User: How can a nanobody grip a site where charged helix faces adjoin a loop rich in greasy side chains? The target is a bacterial HEPN domain-containing protein.

Target sequence: MKKQAKAWLNSARDDLGVVEEIINRDDLTHMVAFHCQQAVEKSFKAVLEEYEQAVPRVHDLITLRHQIEKYIRLEVESDLLNQLNELYIDARYPSDFGLLPGGKPPKELAQKMHHLARKICETIEQS

Starting nanobody: QVKLEESGGGLVQAGRSLRLSCAASEHLNPNFSVGWFRQAPGKERESVAVILRFGNFISYADSVKGRFTISRDNAKKTLYLQMNSLKPEDTAVYYCAAFRNGKGKDTSWGQGTQVTVSS

Backbone model:
Amino acid sequence: MKKQAKAWLNSARDDLGVVEEIINRDDLTHMVAFHCQQAVEKSFKAVLEEYEQAVPRVHDLITLRHQIEKYIRLEVESDLLNQLNELYIDARYPSDFGLLPGGKPPKELAQKMHHLARKICETIEQS
Amino acid sequence: QVKLEESGGGLVQAGRSLRLSCAASEHLNPNFSVGWFRQAPGKERESVAVILRFGNFISYADSVKGRFTISRDNAKKTLYLQMNSLKPEDTAVYYCAAFRNGKGKDTSWGQGTQVTVSS
């Protein structure tokens, strides 16, 4: 794996490390969503770096997934990835969570996002 | 523009139940997340229950968990809120909404239905 691609994956692992410290906090599920999105984004950017493609300055996970599809086979539950992508924007702007009860994602969703982010990072590390 | 109309509100004694309905002008699934919101006099509107459009994840406010159930009938284009074990603090105008993200700017709102819970 190229040095730059490995650097992206190491950074993704740091975000997962934060998630693991807070996953049991009911009051921090929005931060779980934020760091899970960051881990996935960085994992996708690692693929672009490995295959010597330009790494775009975007956060949109759907755009990044489309750009990496031709380089790796990644089995991802599309609804969950789409939901994570949508929740990331809300997590960056505290006033934007007003439509969710308690202003935060439900804990079950946060746990599924964590599992998704770990699986994506592991799959990309092994490819 | 999605149009939403709530019904089923009224005056009810504490401990009783009500079922709210929200009729939509078009199919909401899968294009919209949907939810129920409420506003008591002098308070800010709060989110009560939401069905997220991706994966159909459901979230409830802590104050209503175990008492309220959100559901929908896609064929009837209708969203429901079953409200059991009602308390005086549930007194509010209840609104249904359809939205694509957590931001309020693109949200379609109903006109609201009053729920009054007497002790």

Model: It must cover nonpolar surface without stranding polar groups. The binder's CDR2 lies against the target's helices, with Arg53 forming a salt bridge to target Glu86. Binder framework residues Phe37, Ser47 and Trp109 join Phe99 of CDR3 around the target's loop residue Leu99. All structures and binding effects here are computed, not measured. Numbering runs sequentially along each chain, without an antibody scheme.

User: What happens with F54L/S59N in CDR2?

Model: Predicted binding is much weaker. The Phe54 ring spans target Asp79, Asn82, Gln83 and Glu86, whereas leucine reaches only Asp79 and Gln83. Asn59 keeps serine's contacts with target Pro101 and Pro106 and adds a hydrogen bond to the Lys104 backbone, but binder Phe57 leaves target Leu80. Reduced helix coverage may be the cost, though the replacements are not separated.

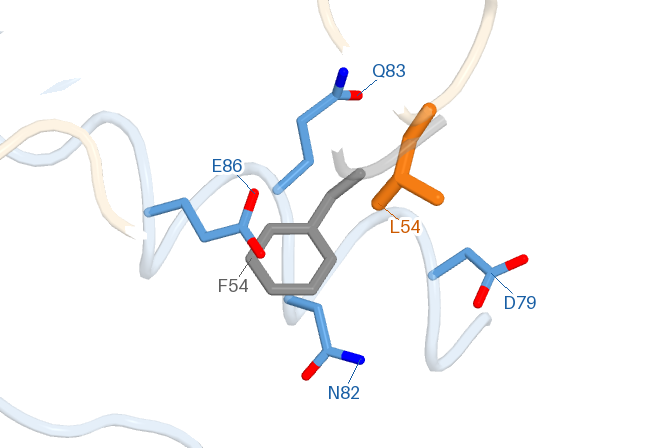
F54L beside target Asp79, Asn82, Gln83 and Glu86, with the old side chain gray, the new one orange and target residues blue. Throughout, dashed lines are the polar contacts of just the one model drawn; a bond that most other predictions lack is treated as absent in the text.

User: And R53E/S59Y?

Model: This candidate scores far below the baseline, still the starting design. No reliable binding geometry emerges, so explanations are inferences. Glutamate puts a negative charge where arginine paired with target Glu86, and tyrosine may be too bulky for serine's place beside the target prolines.

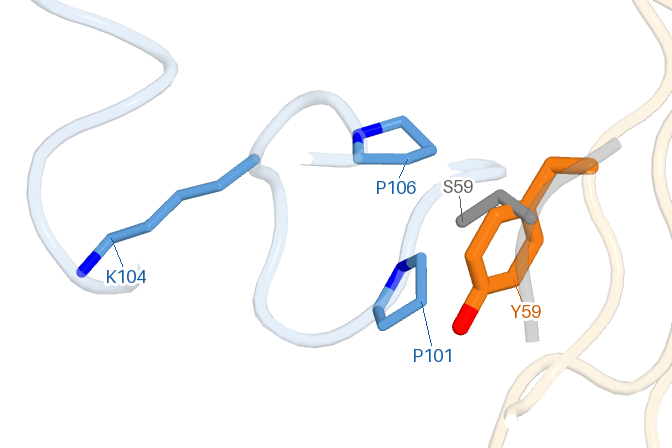
S59Y with target Pro101, Lys104 and Pro106.

User: What does G55F do?

Model: It is predicted to destabilize the complex. Gly55 in CDR2 only grazes target Asp79, while phenylalanine reaches Glu77, Asp79 and Leu80. Binder Phe57 trades target Leu80 for Glu108. The added contact does not pay off, perhaps because a large ring sits poorly between acidic side chains.

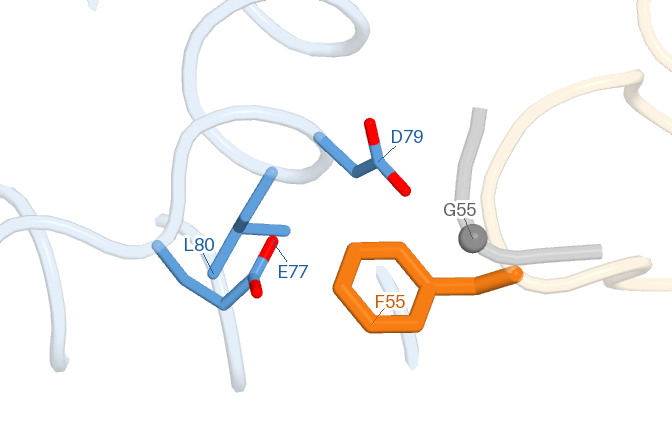
G55F with target Glu77, Asp79 and Leu80.

User: What about I58L?

Model: It scores level with the baseline and is not kept. Either isomer at this CDR2 position merely brushes target Pro106, so the different branching probably matters little to the interface.

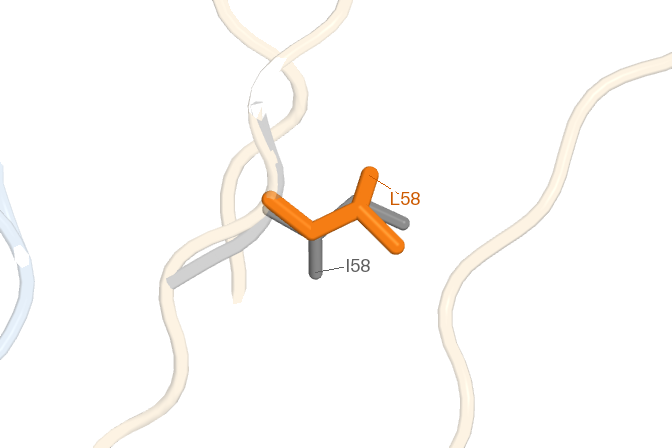
I58L, with no target residue near enough to be drawn.

User: How does L52N/G55L fare?

Model: It is expected to be a much weaker binder, and its placement on the target is uncertain. Leu52 in CDR2 normally rests against target Gln83, and a polar amide may be a poor substitute there. Leucine also adds bulk near target Asp79, so this candidate alone cannot assign the blame.

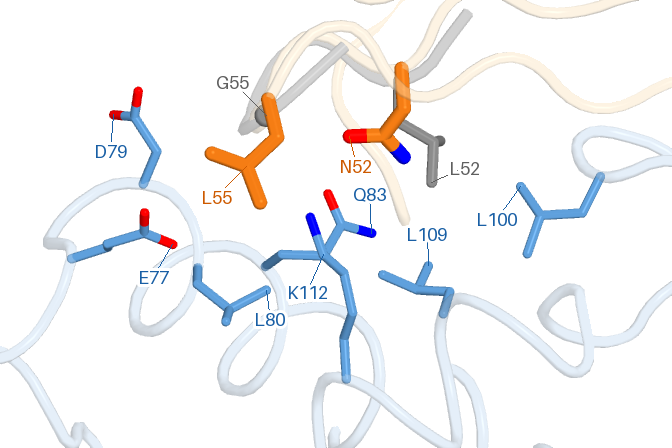
L52N/G55L with target residues including Asp79, Leu80, Gln83 and Leu100.

User: What if CDR3 takes F99E?

Model: Predicted binding is weaker. Glutamate still touches target Leu99, as the ring did, but the binder settles differently. Its Phe57 loses target Leu80, and its Gly102 loses a backbone hydrogen bond to target Asp90. A carboxylate is costly to strip of water and likely suits this greasy cluster poorly.

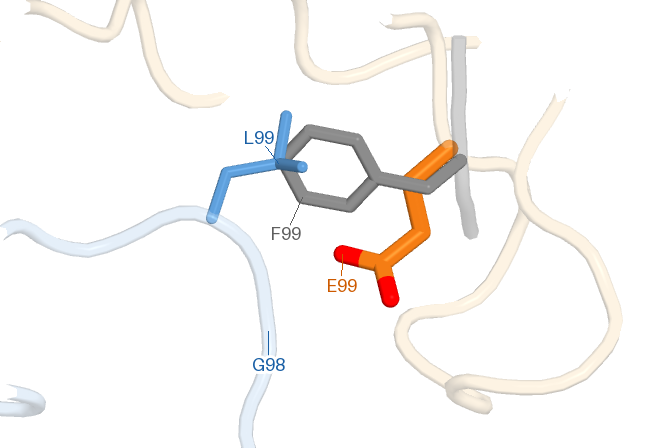
F99E with target Gly98 and Leu99.

User: And R53Y/F54M?

Model: The pair scores below the baseline. Tyr53 gives up the salt bridge and lies against target Asp79 and Gln83, while Met54 retains only a glancing touch on Asp79. Binder Arg100 takes over the pairing with target Glu86, Leu52 moves from target Gln83 to Pro106, and Phe57 loses Leu80. The substitute bridge apparently cannot offset the disrupted CDR2 packing.

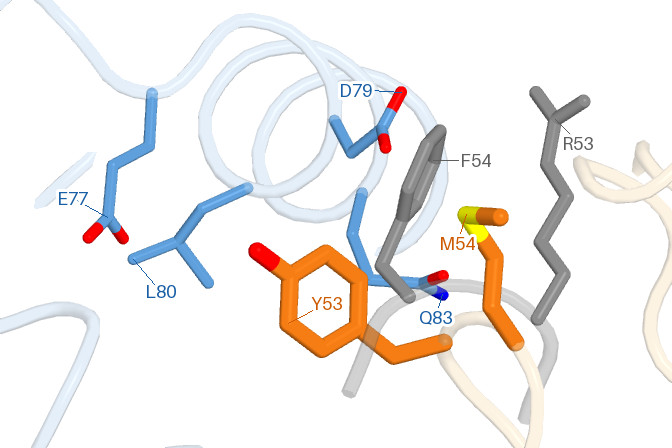
R53Y/F54M with target Glu77, Asp79, Leu80 and Gln83, the old binder overlaid on the new pose.

User: What comes of G102V in CDR3?

Model: It is predicted to stabilize the complex and becomes the baseline. Glycine offered a backbone hydrogen bond to target Asp90. Valine instead bonds through its backbone to Glu86, nestles against Phe97 and Leu100, and makes backbone-to-backbone hydrogen bonds with target Gly98 and Leu99. Binder Lys103 also engages the target's Tyr88 backbone and Phe97, although the Arg53 salt bridge is lost. Valine plausibly both covers nonpolar surface and restrains CDR3 in a shape that pairs with the target loop.

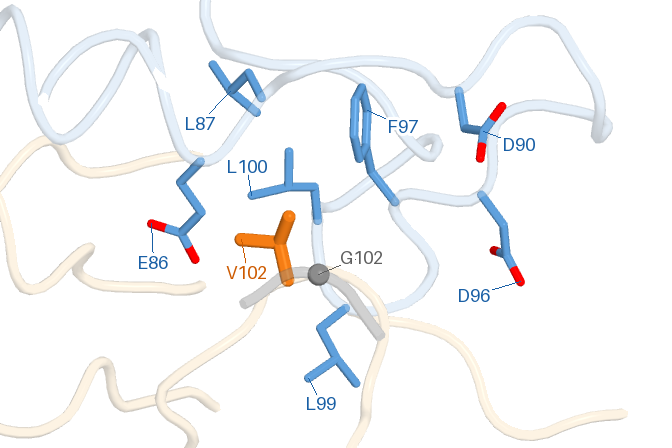
G102V with target residues including Glu86, Asp90, Phe97, Leu99 and Leu100.

User: With Val102 in place, what does G55P/F57Y do?

Model: It scores below the new baseline. Pro55 only skims target Gln83 and Lys112. Phe57 touched target Leu80, Leu109 and Lys112, whereas tyrosine meets Pro106, Glu108 and Leu109. Binder Leu52 slides from Gln83 to Pro106, and Phe54 loses its packing with Asn82 and Gln83 despite a new backbone hydrogen bond to Gln83. Proline's restricted backbone may be reshaping CDR2.

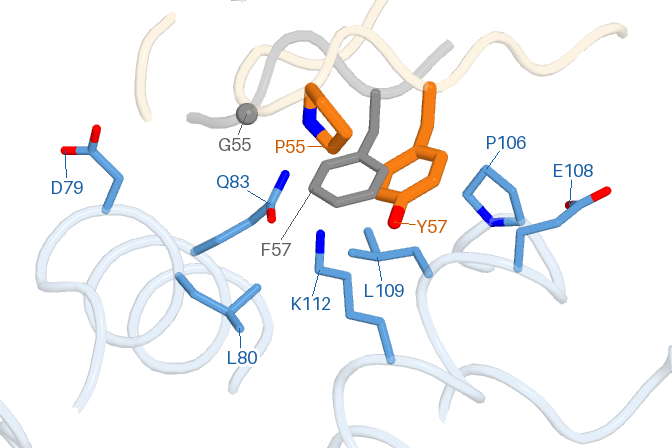
G55P/F57Y with target residues including Asp79, Leu80, Gln83, Leu109 and Lys112.

User: How about K103V?

Model: Predicted binding is essentially unchanged, so lysine stays. Valine exchanges the Tyr88 hydrogen bond and Phe97 contact for packing against target Ile89. Binder Arg53 and Phe54 regain target Glu86, while Val102 loses its hydrogen bond to it. These gains and losses seem to cancel.

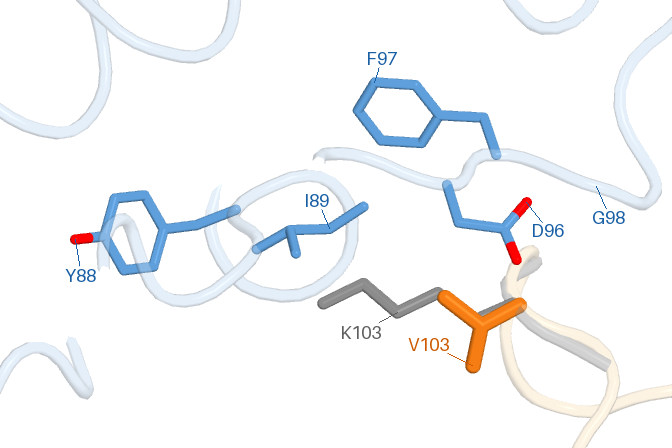
K103V with target Tyr88, Ile89, Asp96, Phe97 and Gly98.

User: And F57Y alone?

Model: It scores alongside the baseline and is not adopted. The ring keeps target Leu109 and Lys112 and swaps Leu80 for Glu108. Since the hydroxyl is tolerated, proline, alone or in combination, is the likelier cause of the G55P/F57Y result.

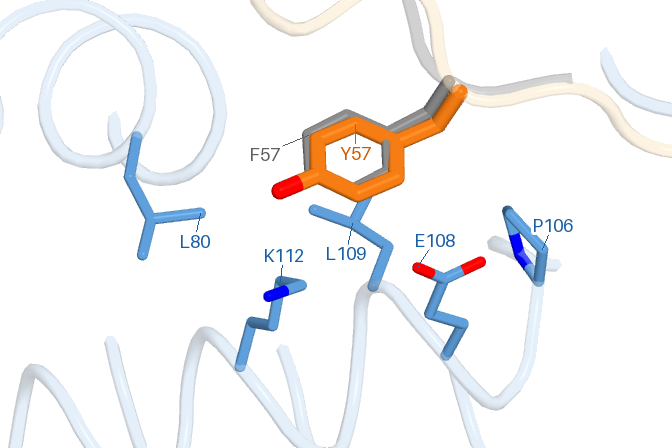
F57Y with target Leu80, Pro106, Glu108, Leu109 and Lys112.

User: What is the effect of F99W?

Model: The candidate is expected to be a weaker binder. Tryptophan still meets target Leu99, but binder Val102 loses its contact with target Phe97 and its backbone bond with Gly98. The larger ring may nudge CDR3 away from the loop. Together with F99E, this suggests that both size and polarity matter here.

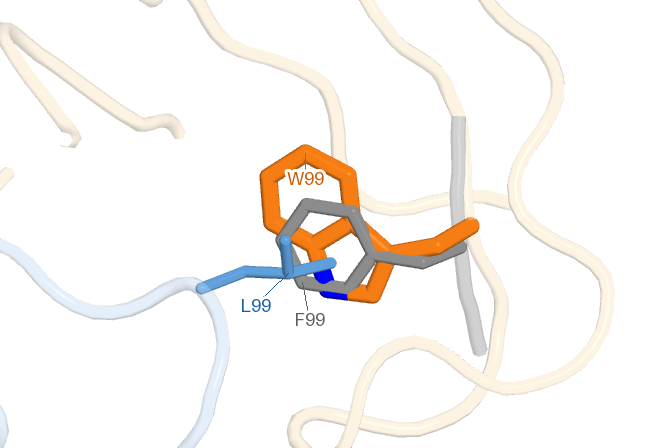
F99W beside target Leu99.

User: What about L52P/N101Y?

Model: This pair is predicted to destabilize the complex severely. In the baseline, Leu52 touches target Gln83 and Leu100, and Asn101 of CDR3 lightly touches Glu86 and Leu99. Neither new residue holds a consistent contact. The binder repositions, separating its Phe57 from Leu80, Ser59 from Pro106 and Val102 from its Glu86 hydrogen bond. Proline could distort CDR2, or tyrosine could crowd CDR3.

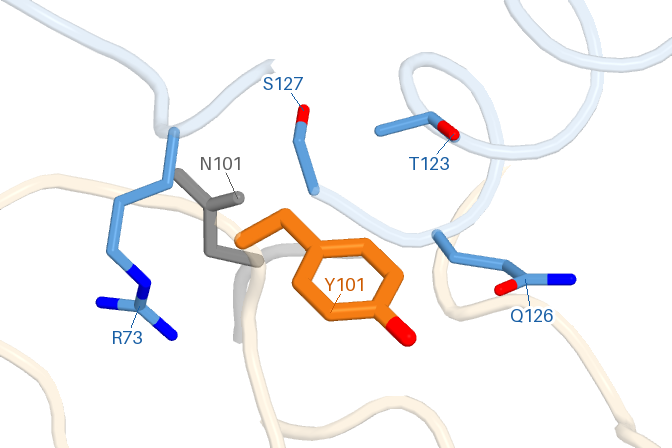
N101Y with target Arg73, Thr123, Gln126 and Ser127, the old binder overlaid on the new pose.

User: And L52R/F99I?

Model: Predicted binding is far weaker, with no dependable arrangement of the complex. Arginine brings a long, charged chain to leucine's place beside target Leu100, and isoleucine removes the flat ring next to target Leu99. Either could be responsible. Every candidate that replaces Leu52 falls steeply, but each also carries another replacement.

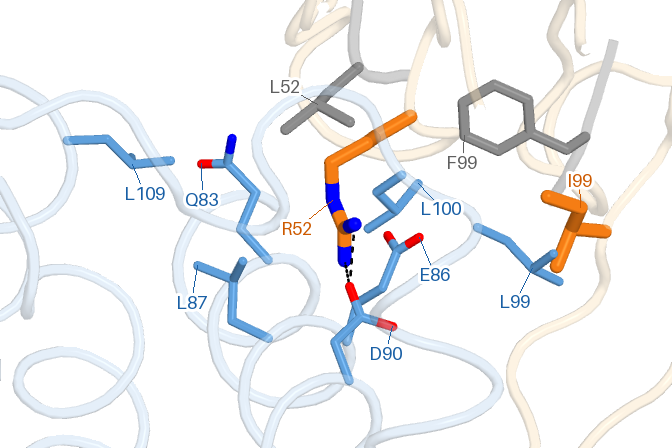
L52R/F99I with target residues including Gln83, Glu86, Leu99 and Leu100.

User: What does K103Y give?

Model: It is expected to bind about as well as the baseline, which stays. Tyrosine keeps the hydrogen bond to the target's Tyr88 backbone but loses Phe97, while binder Val102 picks up target Leu87. As with valine, the positive charge appears dispensable.

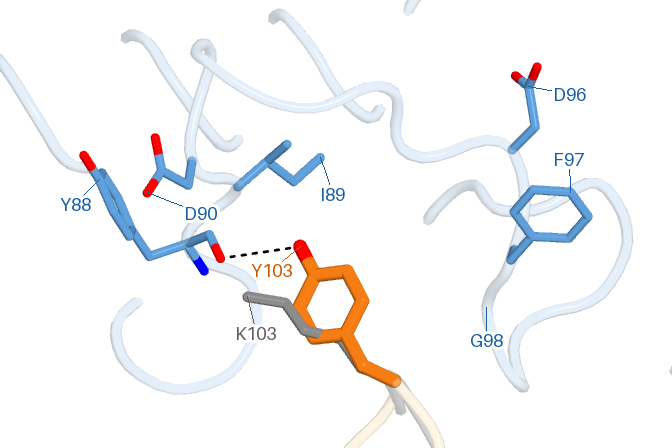
K103Y with target residues including Tyr88, Ile89, Asp90 and Phe97.

User: How does G55L/R100K do?

Model: It scores above the baseline, and both replacements are kept. Leu55 lies against target Asp79 and Leu80, where glycine hardly reached Asp79. Lys100, like arginine, only brushes target Glu86. Binder Arg53 recovers its salt bridge, Val102 gains target Leu87, and Phe57 moves from Leu80 to Glu108.

Leucine may cover Leu80 without phenylalanine's bulk or proline's rigidity, but its share of the gain is not isolated. G55F causes the same Phe57 shift with the opposite outcome, so that shift explains neither. The earlier Leu55 candidate carried Asn52 and lacked Val102, which may account for the contrast.

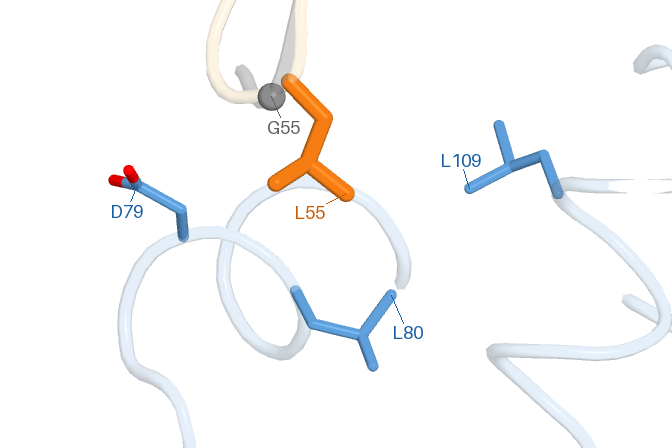
G55L with target Asp79, Leu80 and Leu109.

User: Which design is best overall?

Model: G55L/R100K/G102V is expected to be a stronger binder than the starting design, and its interface is modelled with confidence.

Final sequence: QVKLEESGGGLVQAGRSLRLSCAASEHLNPNFSVGWFRQAPGKERESVAVILRFLNFISYADSVKGRFTISRDNAKKTLYLQMNSLKPEDTAVYYCAAFKNVKGKDTSWGQGTQVTVSS

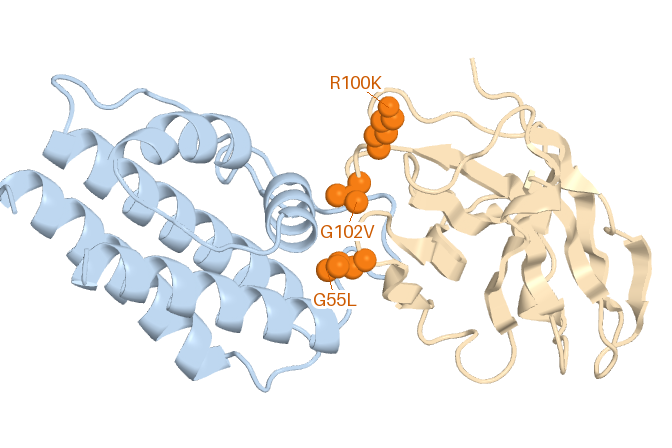
The whole final complex, with the target pale blue, the binder pale orange and side chains that differ from the start as orange spheres.

User: What does this target want from a binder?

Model: The predictions favor compact nonpolar side chains supported by backbone hydrogen bonds. At the target loop, that means binder Val102 against Phe97 and Leu100, bonded to the Gly98 and Leu99 backbone. It also means phenylalanine at binder position 99, enclosing target Leu99 with Phe37, Ser47 and Trp109.

Along the helices, they favor Leu52, Phe54 and Leu55 covering the stretch from target Asp79 to Gln83, and phenylalanine or tyrosine at 57 against Leu109 and Lys112. Arg53 complements target Glu86, though binding is predicted to improve with G102V even as that bridge is lost. Small Ser59 fits beside the target prolines. Support for the choices at 52, 53, 54 and 59, and for leucine at 55, comes only from paired replacements. Positions 58 and 103 tolerate the alternatives tried.

The predictions disfavor glutamate or tryptophan at binder position 99 and phenylalanine at 55. More tentatively, they argue against proline at 52 or 55, polar or charged residues at 52, and an acid facing target Glu86.